# A nanobody against a Sanguibacter DUF7882 domain

A leucine on a target loop stood out in the starting model, surrounded by side chains from the nanobody's CDR1 and CDR2. The target was a DUF7882 domain-containing protein from Sanguibacter, possibly just one domain of it, and CDR3 lay across a neighbouring surface of helices and strands.

Target sequence: MGTLKYGDDSYAVADKDLAGLQLATVEAFQHRQGFFVELQGLQNTVTLSFSPGVPITFRIDTSDPIHSGADVVAGWVRQAGKGGTVEIPI

Starting nanobody (VHH, 120 residues): QVQLQESGGGLVQAGGSLRLSCAASGSGFTVTHMGWYRQAPGKQRELVAAINSYGNTEYANSVKGRFTISRDNAANTVYLQMNSLKPEDTAVYYCNVRVRGRSGGSGDYWGQGTQVTVSS

Predicted structure:
């Protein structure tokens, strides 16, 4: 499990989903596109606004993580690129 | 489409045990969260226990130490072992399964419910 740090808050997220989210974020930010990330927990959901000015850290616990499956990541890149929502189970 | 098959409910005396099972079947998805909710007459549905694909769990305070949730990821099946049952546990218990589709979207599915009745 890795960590997504958003401002002063930290969320435990699987390394593969962090790696996939990082790819989608890089692609969206290259086009100055903000988007939303929905962290879907067992009891609640947290929605985070991602934009180039927001301090966001991806702490991946493995040195060479396998990212989420290619179709999942492509879907996330598509959602992030149009200002949509990337859904991540935690 | 995801199909859920629940089993294990029934009538039991206080202090007894029951084991609920719920199997998710279908194709084109990965099961992410599985859990059990319950609803007594005149009350809102409440979380009993939930488990993610990494084995992290959440329990209602009223069932901690008495109920144990587990899952078999290969069979997409969730279990609820209910020990030391009390009349207050009487409710319809619903299996809940959340999935991720091929393109990363999510889906949420509910079982039909199974009655658990605990007599004093």
């Amino acid at each position: 499990m890795g960590t997504l740090k958003y401002g002063d808050d930290s969320y435990a997220v699987a390394d593969k989903d962090l790696a996939g989210l990082q790819l989608a974020t890089v692609e969206a930010f290259q086009h100055r596109q903000g988007f939303f990330v929905e962290l879907q927990g067992l009891q609640n959901t947290v929605t985070l606004s991602f934009s180039p000015g927001v301090p966001i850290t991806f702490r991946i616990d493995t040195s060479d993580p396998i990212h989420s499956g290619a179709d999942v990541v492509a879907g996330w890149v598509r959602q992030a690129g149009k200002g949509g929502t990337v859904e991540i189970p935690i | 489409q995801v199909q859920l098959q629940e089993s294990g409910g029934g009538l039991v005396q206080a202090g007894g045990s029951l084991r609920l099972s719920c199997a998710a079947s279908g194709s084109g998805f990965t099961v992410t969260h599985m859990g059990w909710y319950r609803q007594a007459p005149g009350k809102q549905r409440e979380l009993v226990a939930a488990i993610n694909s990494y084995g992290n769990t959440e329990y209602a305070n009223s069932v901690k130490g008495r109920f144990t949730i587990s899952r078999d990821n290969a069979a997409n099946t969730v279990y609820l072992q209910m020990n030391s049952l009390k009349p207050e546990d009487t409710a319809v218990y619903y299996c809940n399964v959340r999935v991720r589709g091929r393109s990363g979207g999510s889906g949420d599915y509910w079982g039909q419910g199974t009655q658990v009745t605990v007599s004093s």

All structures and binding changes here were predicted by computation, and none was observed in an experiment. Residues are numbered sequentially along each chain, without an antibody numbering scheme. Each mutant was made from, and compared with, the best design at that point, called the parent sequence.

## CDR1 and CDR3 around the target's C-terminus

The replacement p.Thr32Asp was predicted to impair binding severely. Thr32 in CDR1 rested against target Pro89, and the aspartate did too, but contacts shifted around it. Binder His33 moved its packing from target Gln40 to Gly41, binder Arg98 lost its hydrogen bond to the Gly41 backbone, and binder Arg100 left target Trp76. A carboxylate is probably a poorer neighbour for a nonpolar proline ring than threonine, with its methyl group. Thr32 was kept.

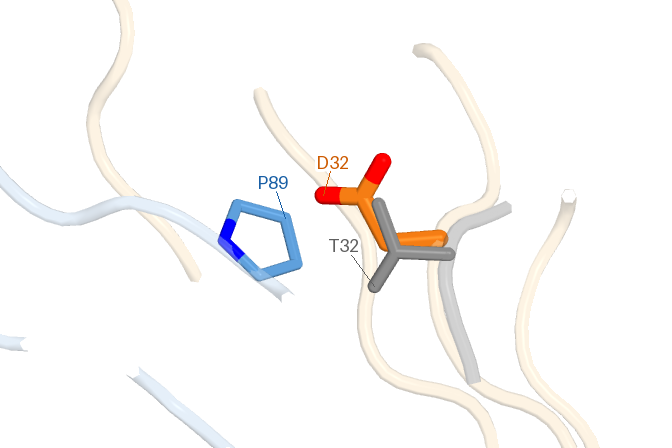
The p.Thr32Asp replacement beside target Pro89, with the old side chain in gray, the new one in orange and the target residue in blue. Only one of the repeated predictions is pictured each time, with dashes for its possible hydrogen bonds; the discussion ignores those that don't recur across predictions.

In CDR3, p.Gly104Tyr was predicted to be strongly deleterious. The glycine had only grazed target Val72, Trp76 and Glu87, and the mutant could not be placed reliably on the target. The loop may have needed glycine's small size or its backbone freedom, and tyrosine offers neither. The parent sequence stayed as it was.

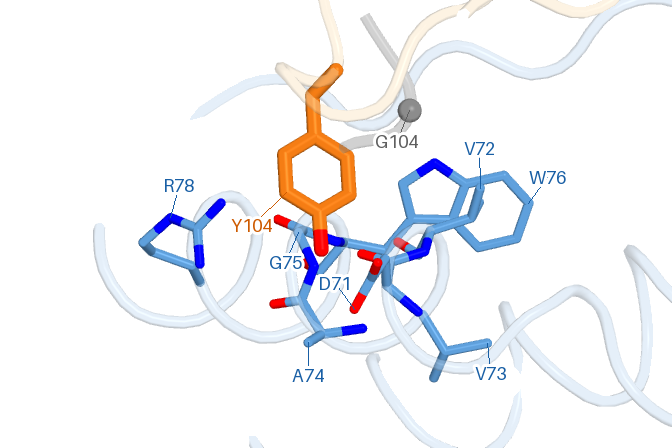
The p.Gly104Tyr mutant laid onto the earlier design's pose, with target Asp71 through Trp76 and Arg78.

The pair p.Ser103Glu + p.Ser106Thr was predicted to improve binding, and it became the parent sequence. Binder Ser103 had made only glancing contact with target Asp71, Val72, Gly75 and Arg78, whereas the longer, negatively charged glutamate formed a salt bridge with Arg78. At binder position 106, threonine kept serine's hydrogen bonds to target Gln40 and Glu87, including the one from its own backbone to Glu87. It also packed against Gln40 and Pro89, presumably helped by its extra methyl group.

Elsewhere, binder Arg98 traded its hydrogen bond to target Gly41 for contact with Gln40, binder His33 shifted its packing from Gln40 to Gly41, and binder Arg100 left target Pro89. Both replacements made chemical sense, but their contributions could not be separated.

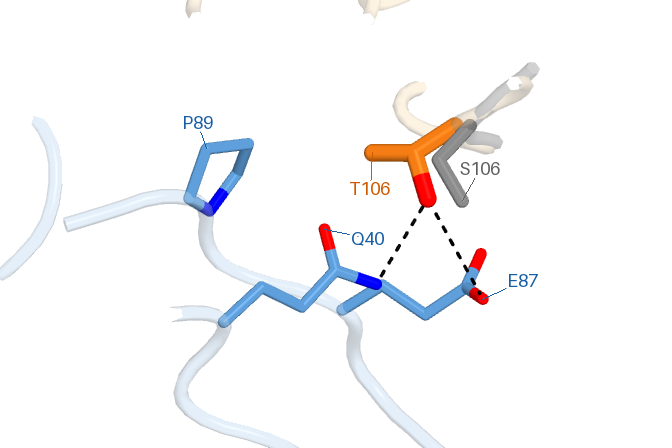
The p.Ser106Thr replacement with target Gln40, Glu87 and Pro89.

## Around target Leu42

A large loss of binding was predicted for p.His33Tyr + p.Glu58Pro, which was dropped. In the parent sequence, His33 of CDR1 hydrogen-bonded to the backbones of target Gln40 and Ile90 while lying against Gly41, Leu42 and Pro89. Tyrosine retained only the Leu42 contact. In CDR2, proline kept Glu58's contact with target Leu42 but not that with Gln43.

Binder Tyr54 gained contact with target Ile90, binder Arg98 swapped back from Gln40 to its Gly41 hydrogen bond, and binder Ala50 came away from Leu42. Histidine's compact ring, with its two nitrogens, seemed better suited to linking these stretches of target backbone, although proline could also have strained CDR2.

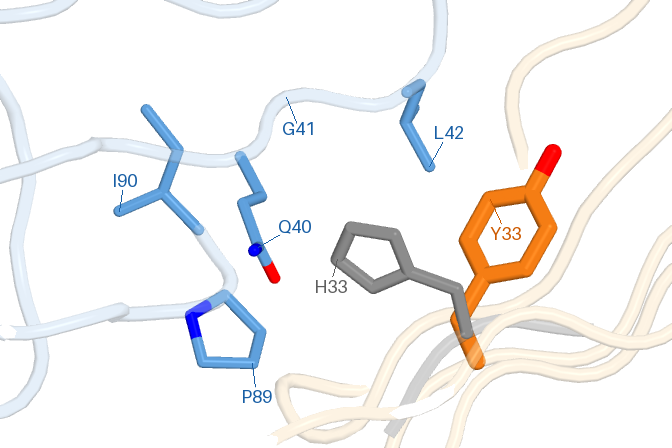
The p.His33Tyr replacement among target Gln40, Gly41, Leu42, Pro89 and Ile90.

The CDR2 replacement p.Ile51Val was predicted to be neutral and was not adopted. Both side chains were at the very edge of contact with target Leu42, so removing a carbon apparently changed little that the target encountered.

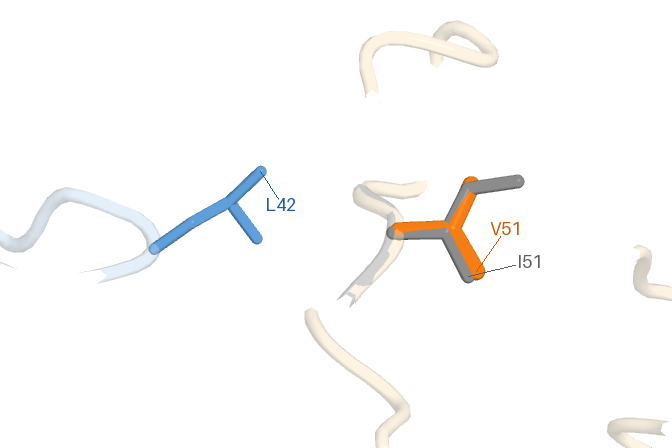
The p.Ile51Val replacement near target Leu42.

## From target Glu87 to Asp17

With p.Gly105Arg, binding was predicted to improve, and this CDR3 replacement joined Glu103 and Thr106 in the parent sequence. Arginine's charge might suggest a salt bridge with target Glu87, but it only brushed that residue, as glycine had.

The contact changes were among its neighbours. Binder Glu103 gained a backbone hydrogen bond to target Asp71 and contact with Gly75, binder Thr106 settled against Glu87, and binder Arg102 lost its backbone-to-backbone hydrogen bond with target Val72. The arginine may have favored a better-fitting loop shape or added longer-range attraction to an acidic surface, but its own contacts did not explain the gain.

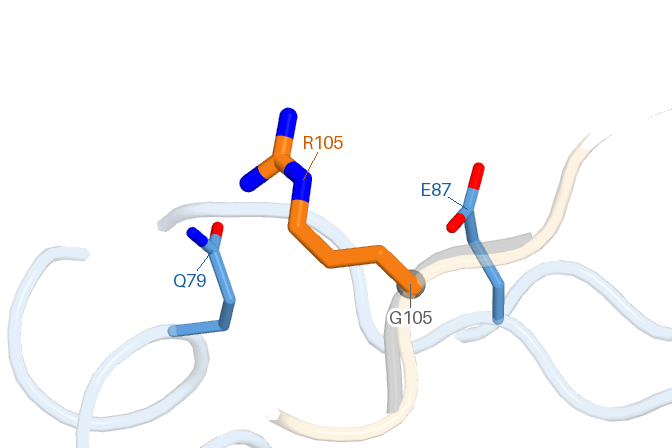
The p.Gly105Arg replacement with target Gln79 and Glu87.

The double mutant p.Gly104Glu + p.Thr106Tyr was predicted to impair binding greatly and was set aside. It gave no trustworthy bound structure from which to read new contacts. In the parent sequence, Gly104 skimmed target Asp71, Val72, Trp76 and Glu87, while Thr106 fitted among Gln40, Glu87 and Pro89. Either an acid placed near other acids or a large ring in threonine's place could have been responsible.

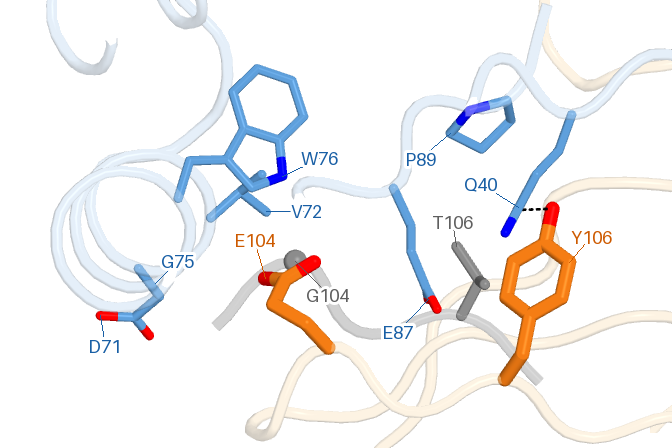
The p.Gly104Glu + p.Thr106Tyr replacements with target Gln40, Asp71, Val72, Gly75, Trp76, Glu87 and Pro89.

For p.Tyr54Ile + p.Arg100Tyr, the predicted effect was deleterious, and the parent sequence was retained. Tyr54 in CDR2 had covered target Met1 and Ala14, whereas isoleucine reached only Met1. In CDR3, tyrosine exchanged Arg100's salt bridge to target Asp17 for packing against Val72, Trp76 and Pro89. Binder Glu103 also lost its contacts with target Asp71 and Gly75. The new aromatic packing apparently did not make up for the combined losses.

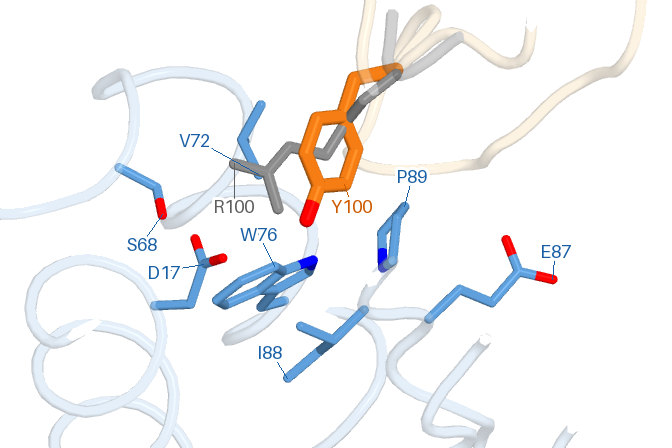
The p.Arg100Tyr replacement with target residues including Asp17, Val72, Trp76 and Pro89.

Combining p.Gly101Ser + p.Thr106Ile was predicted to be highly deleterious, and neither was kept. Binder position 101 remained marginal, with glycine near target Asp71 and serine near Val72. Isoleucine at 106 preserved the backbone hydrogen bond to target Glu87 and the packing against Gln40 and Glu87, but lost the side-chain hydrogen bonds and the Pro89 contact.

Binder Arg102 regained its backbone bond to target Val72. However, binder His33 and Glu103 lost their hydrogen bonds to target Gln40 and Asp71, respectively, and binder Arg98 left Gln40. Removing a hydroxyl from between polar partners is a plausible cause, though replacing Gly101 may also have altered the loop.

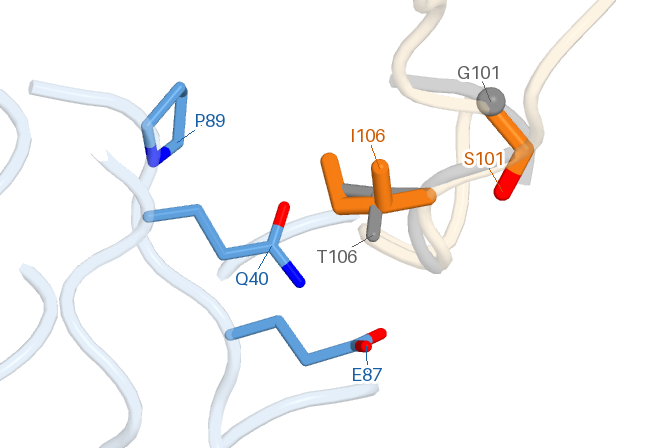
The p.Gly101Ser + p.Thr106Ile replacements with target Gln40, Glu87 and Pro89.

## The CDR2 face and the helix bearing target Trp76

On its own, p.Ala50Tyr was predicted to impair binding, so the alanine stayed. Both residues touched target Leu42 from CDR2, but with tyrosine present, binder His33 lost contact with target Gly41. The large ring found no new partner and may have nudged the target loop out of its fit.

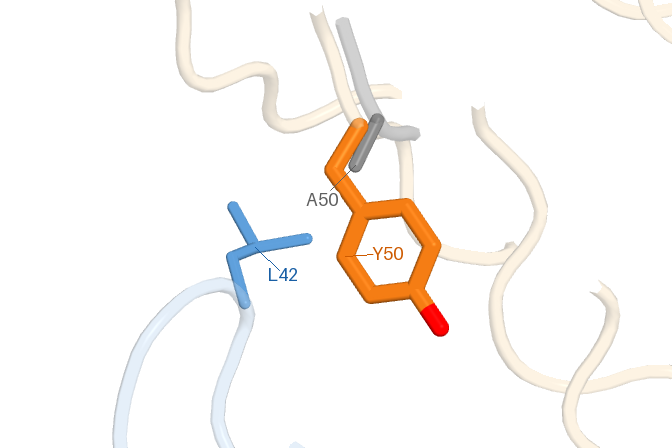
The p.Ala50Tyr replacement beside target Leu42.

Predicted binding was essentially unchanged by p.Thr57Val, which was not carried forward. Threonine and valine are similar in shape, and both had only faint contact with target Leu42. The hydroxyl at this CDR2 position seemed to contribute little.

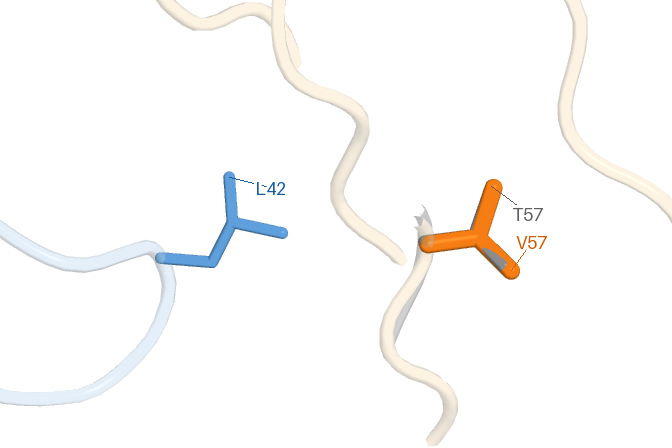
The p.Thr57Val replacement near target Leu42.

Back in CDR3, p.Gly104Leu was predicted to impair binding sharply and was rejected. Where glycine had hardly met the target, leucine pressed against Val72, Gly75 and Trp76 of the helix. Meanwhile, binder His33 lost contact with target Gly41, binder Arg98 left Gln40, and binder Glu103 lost its backbone hydrogen bond to Asp71. Together with the earlier tyrosine result, this suggested that a side chain here disturbed the seating of the loop, even when it found hydrophobic partners.

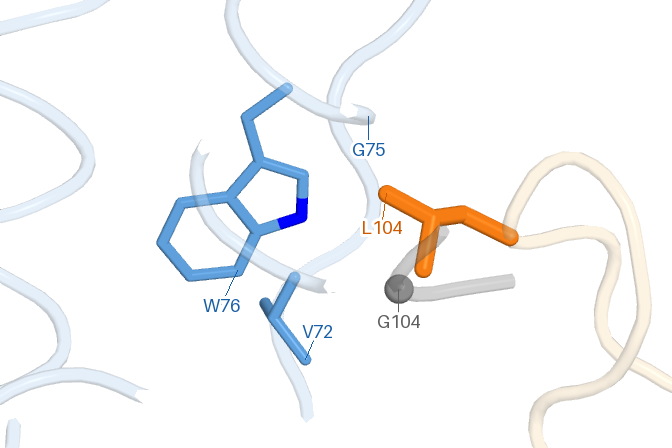
The p.Gly104Leu replacement with target Val72, Gly75 and Trp76.

The mutant p.Thr57Met came out neutral in the prediction, leaving the parent sequence in place. Despite its length, methionine remained as peripheral to target Leu42 as threonine. As with valine, this pointed to a CDR2 position with little part in the interface.

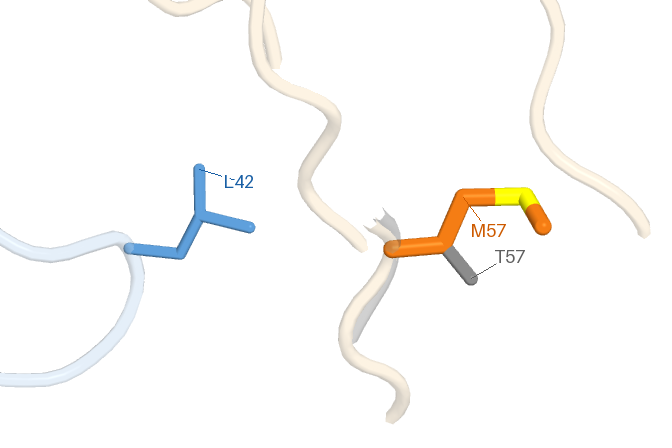
The p.Thr57Met replacement near target Leu42.

The combination p.Ala50Gln + p.Gly104Asp was predicted to be severely deleterious and was discarded. Its placement was too uncertain to show what became of binder Ala50's contact with target Leu42 or Gly104's light contact with the helix. The result fitted the sensitivity already seen at position 104, but a polar glutamine beside the leucine could have contributed.

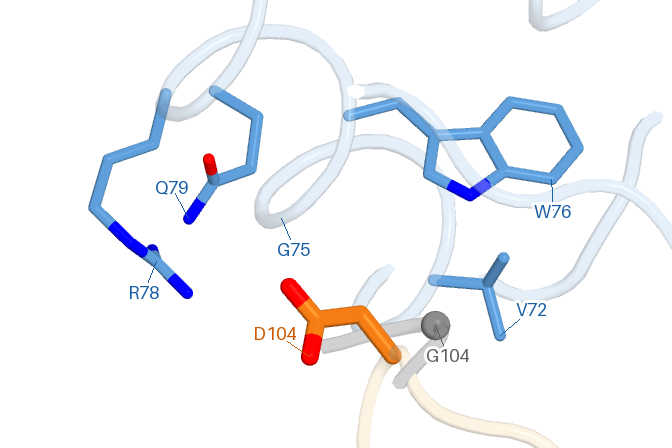
The p.Gly104Asp replacement with target Val72, Gly75, Trp76, Arg78 and Gln79.

Within CDR2, p.Ala50Leu + p.Tyr54Val was predicted to leave binding about the same and was not adopted. Leucine maintained alanine's contact with target Leu42. Valine lost tyrosine's contact with target Ala14 and scarcely reached Met1, and binder Thr106 no longer packed against target Glu87. Either both replacements were tolerated or one offset the other. Tolerance at 54 would implicate position 100 in the earlier p.Tyr54Ile + p.Arg100Tyr result, though no mutant isolated it.

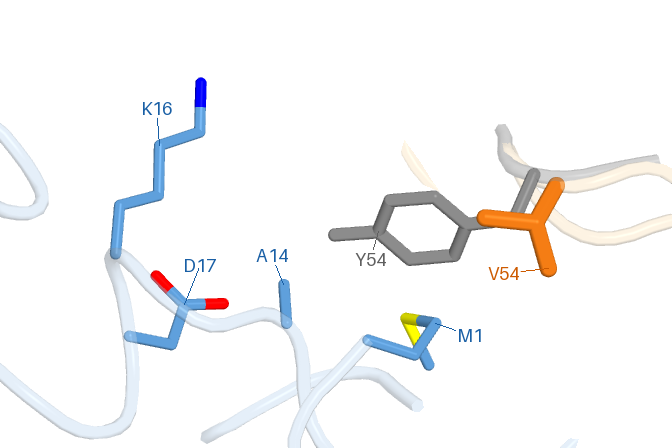
The p.Tyr54Val replacement with target Met1, Ala14, Lys16 and Asp17.

## Target Asp17 and Arg78

The charge-conserving pair p.Arg100Lys + p.Glu103Asp was predicted to impair binding heavily, and the parent sequence stood. Both salt bridges disappeared: lysine only approached target Asp17, and aspartate sat loosely by Arg78, without glutamate's hold on Asp71 and Gly75. Binder Arg102 recovered its backbone bond to target Val72, and binder Arg105 met target Gln79, evidently without compensating. Reach and geometry probably mattered alongside charge, since aspartate is a carbon shorter than glutamate and lysine lacks arginine's broad guanidinium group.

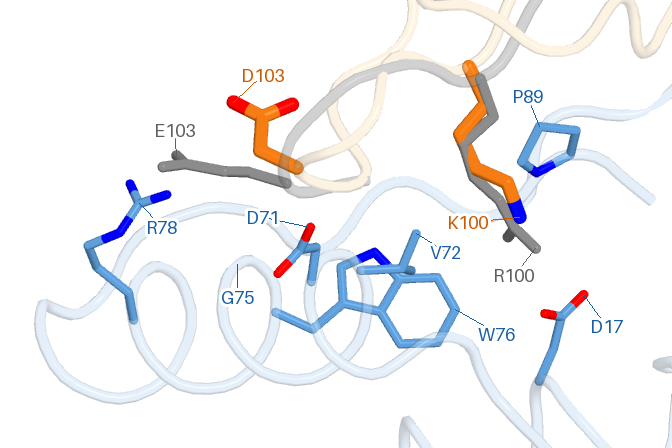
The p.Arg100Lys + p.Glu103Asp replacements with target residues including Asp17, Asp71, Gly75 and Arg78.

For p.Glu103Asn + p.Gly104Ser, a strongly deleterious effect was predicted, and neither replacement was retained. The shorter, uncharged asparagine lost the salt bridge to target Arg78 and the backbone bond to Asp71, keeping just a trace of contact with Gly75. Serine lay against target Val72 and Gly75. Binder Arg100 gained contact with Val72, while binder Thr106 lost its packing against Glu87. The missing charge, the added side chain at 104, or both could account for the outcome.

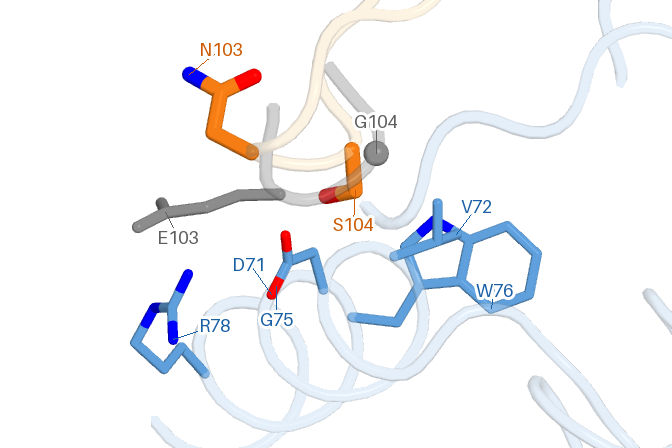
The p.Glu103Asn + p.Gly104Ser replacements with target Asp71, Val72, Gly75, Trp76 and Arg78.

## The interface as a whole

The best design carried p.Ser103Glu + p.Gly105Arg + p.Ser106Thr, all in CDR3. It was predicted to bind far better than the starting nanobody, and its interface was modelled with confidence.

Final sequence: QVQLQESGGGLVQAGGSLRLSCAASGSGFTVTHMGWYRQAPGKQRELVAAINSYGNTEYANSVKGRFTISRDNAANTVYLQMNSLKPEDTAVYYCNVRVRGREGRTGDYWGQGTQVTVSS

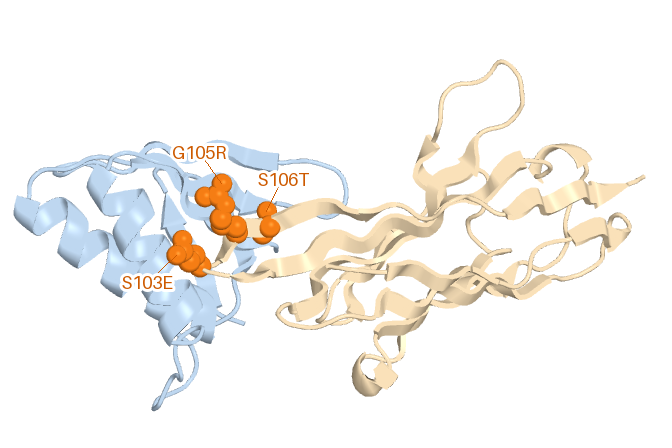
The final complex, with the target in pale blue, the binder in pale orange and the side chains that differ from the start as orange spheres.

In CDR3, the predictions favored long, charged side chains that reached their partners: Arg100 for target Asp17 and Glu103 for target Arg78. They also favored a small hydroxyl-bearing residue at 106, where threonine combined hydrogen bonds to target Gln40 and Glu87 with packing against Pro89. These preferences all came from paired replacements. Arginine at 105 was predicted to be beneficial by itself, apparently indirectly. Position 104 favored glycine, as every mutant that replaced it fared far worse.

In CDR1, the predictions favored Thr32 against target Pro89 and His33 linking the backbones of target Gln40 and Ile90. CDR2 looked more permissive, accepting the replacements tried at 51 and 57, and leucine at 50 together with valine at 54. The changes to avoid were aspartate at 32, tyrosine at 50, tyrosine at 33 combined with proline at 58, and CDR3 replacements that added hydrophobic contact at the expense of salt bridges or hydrogen bonds.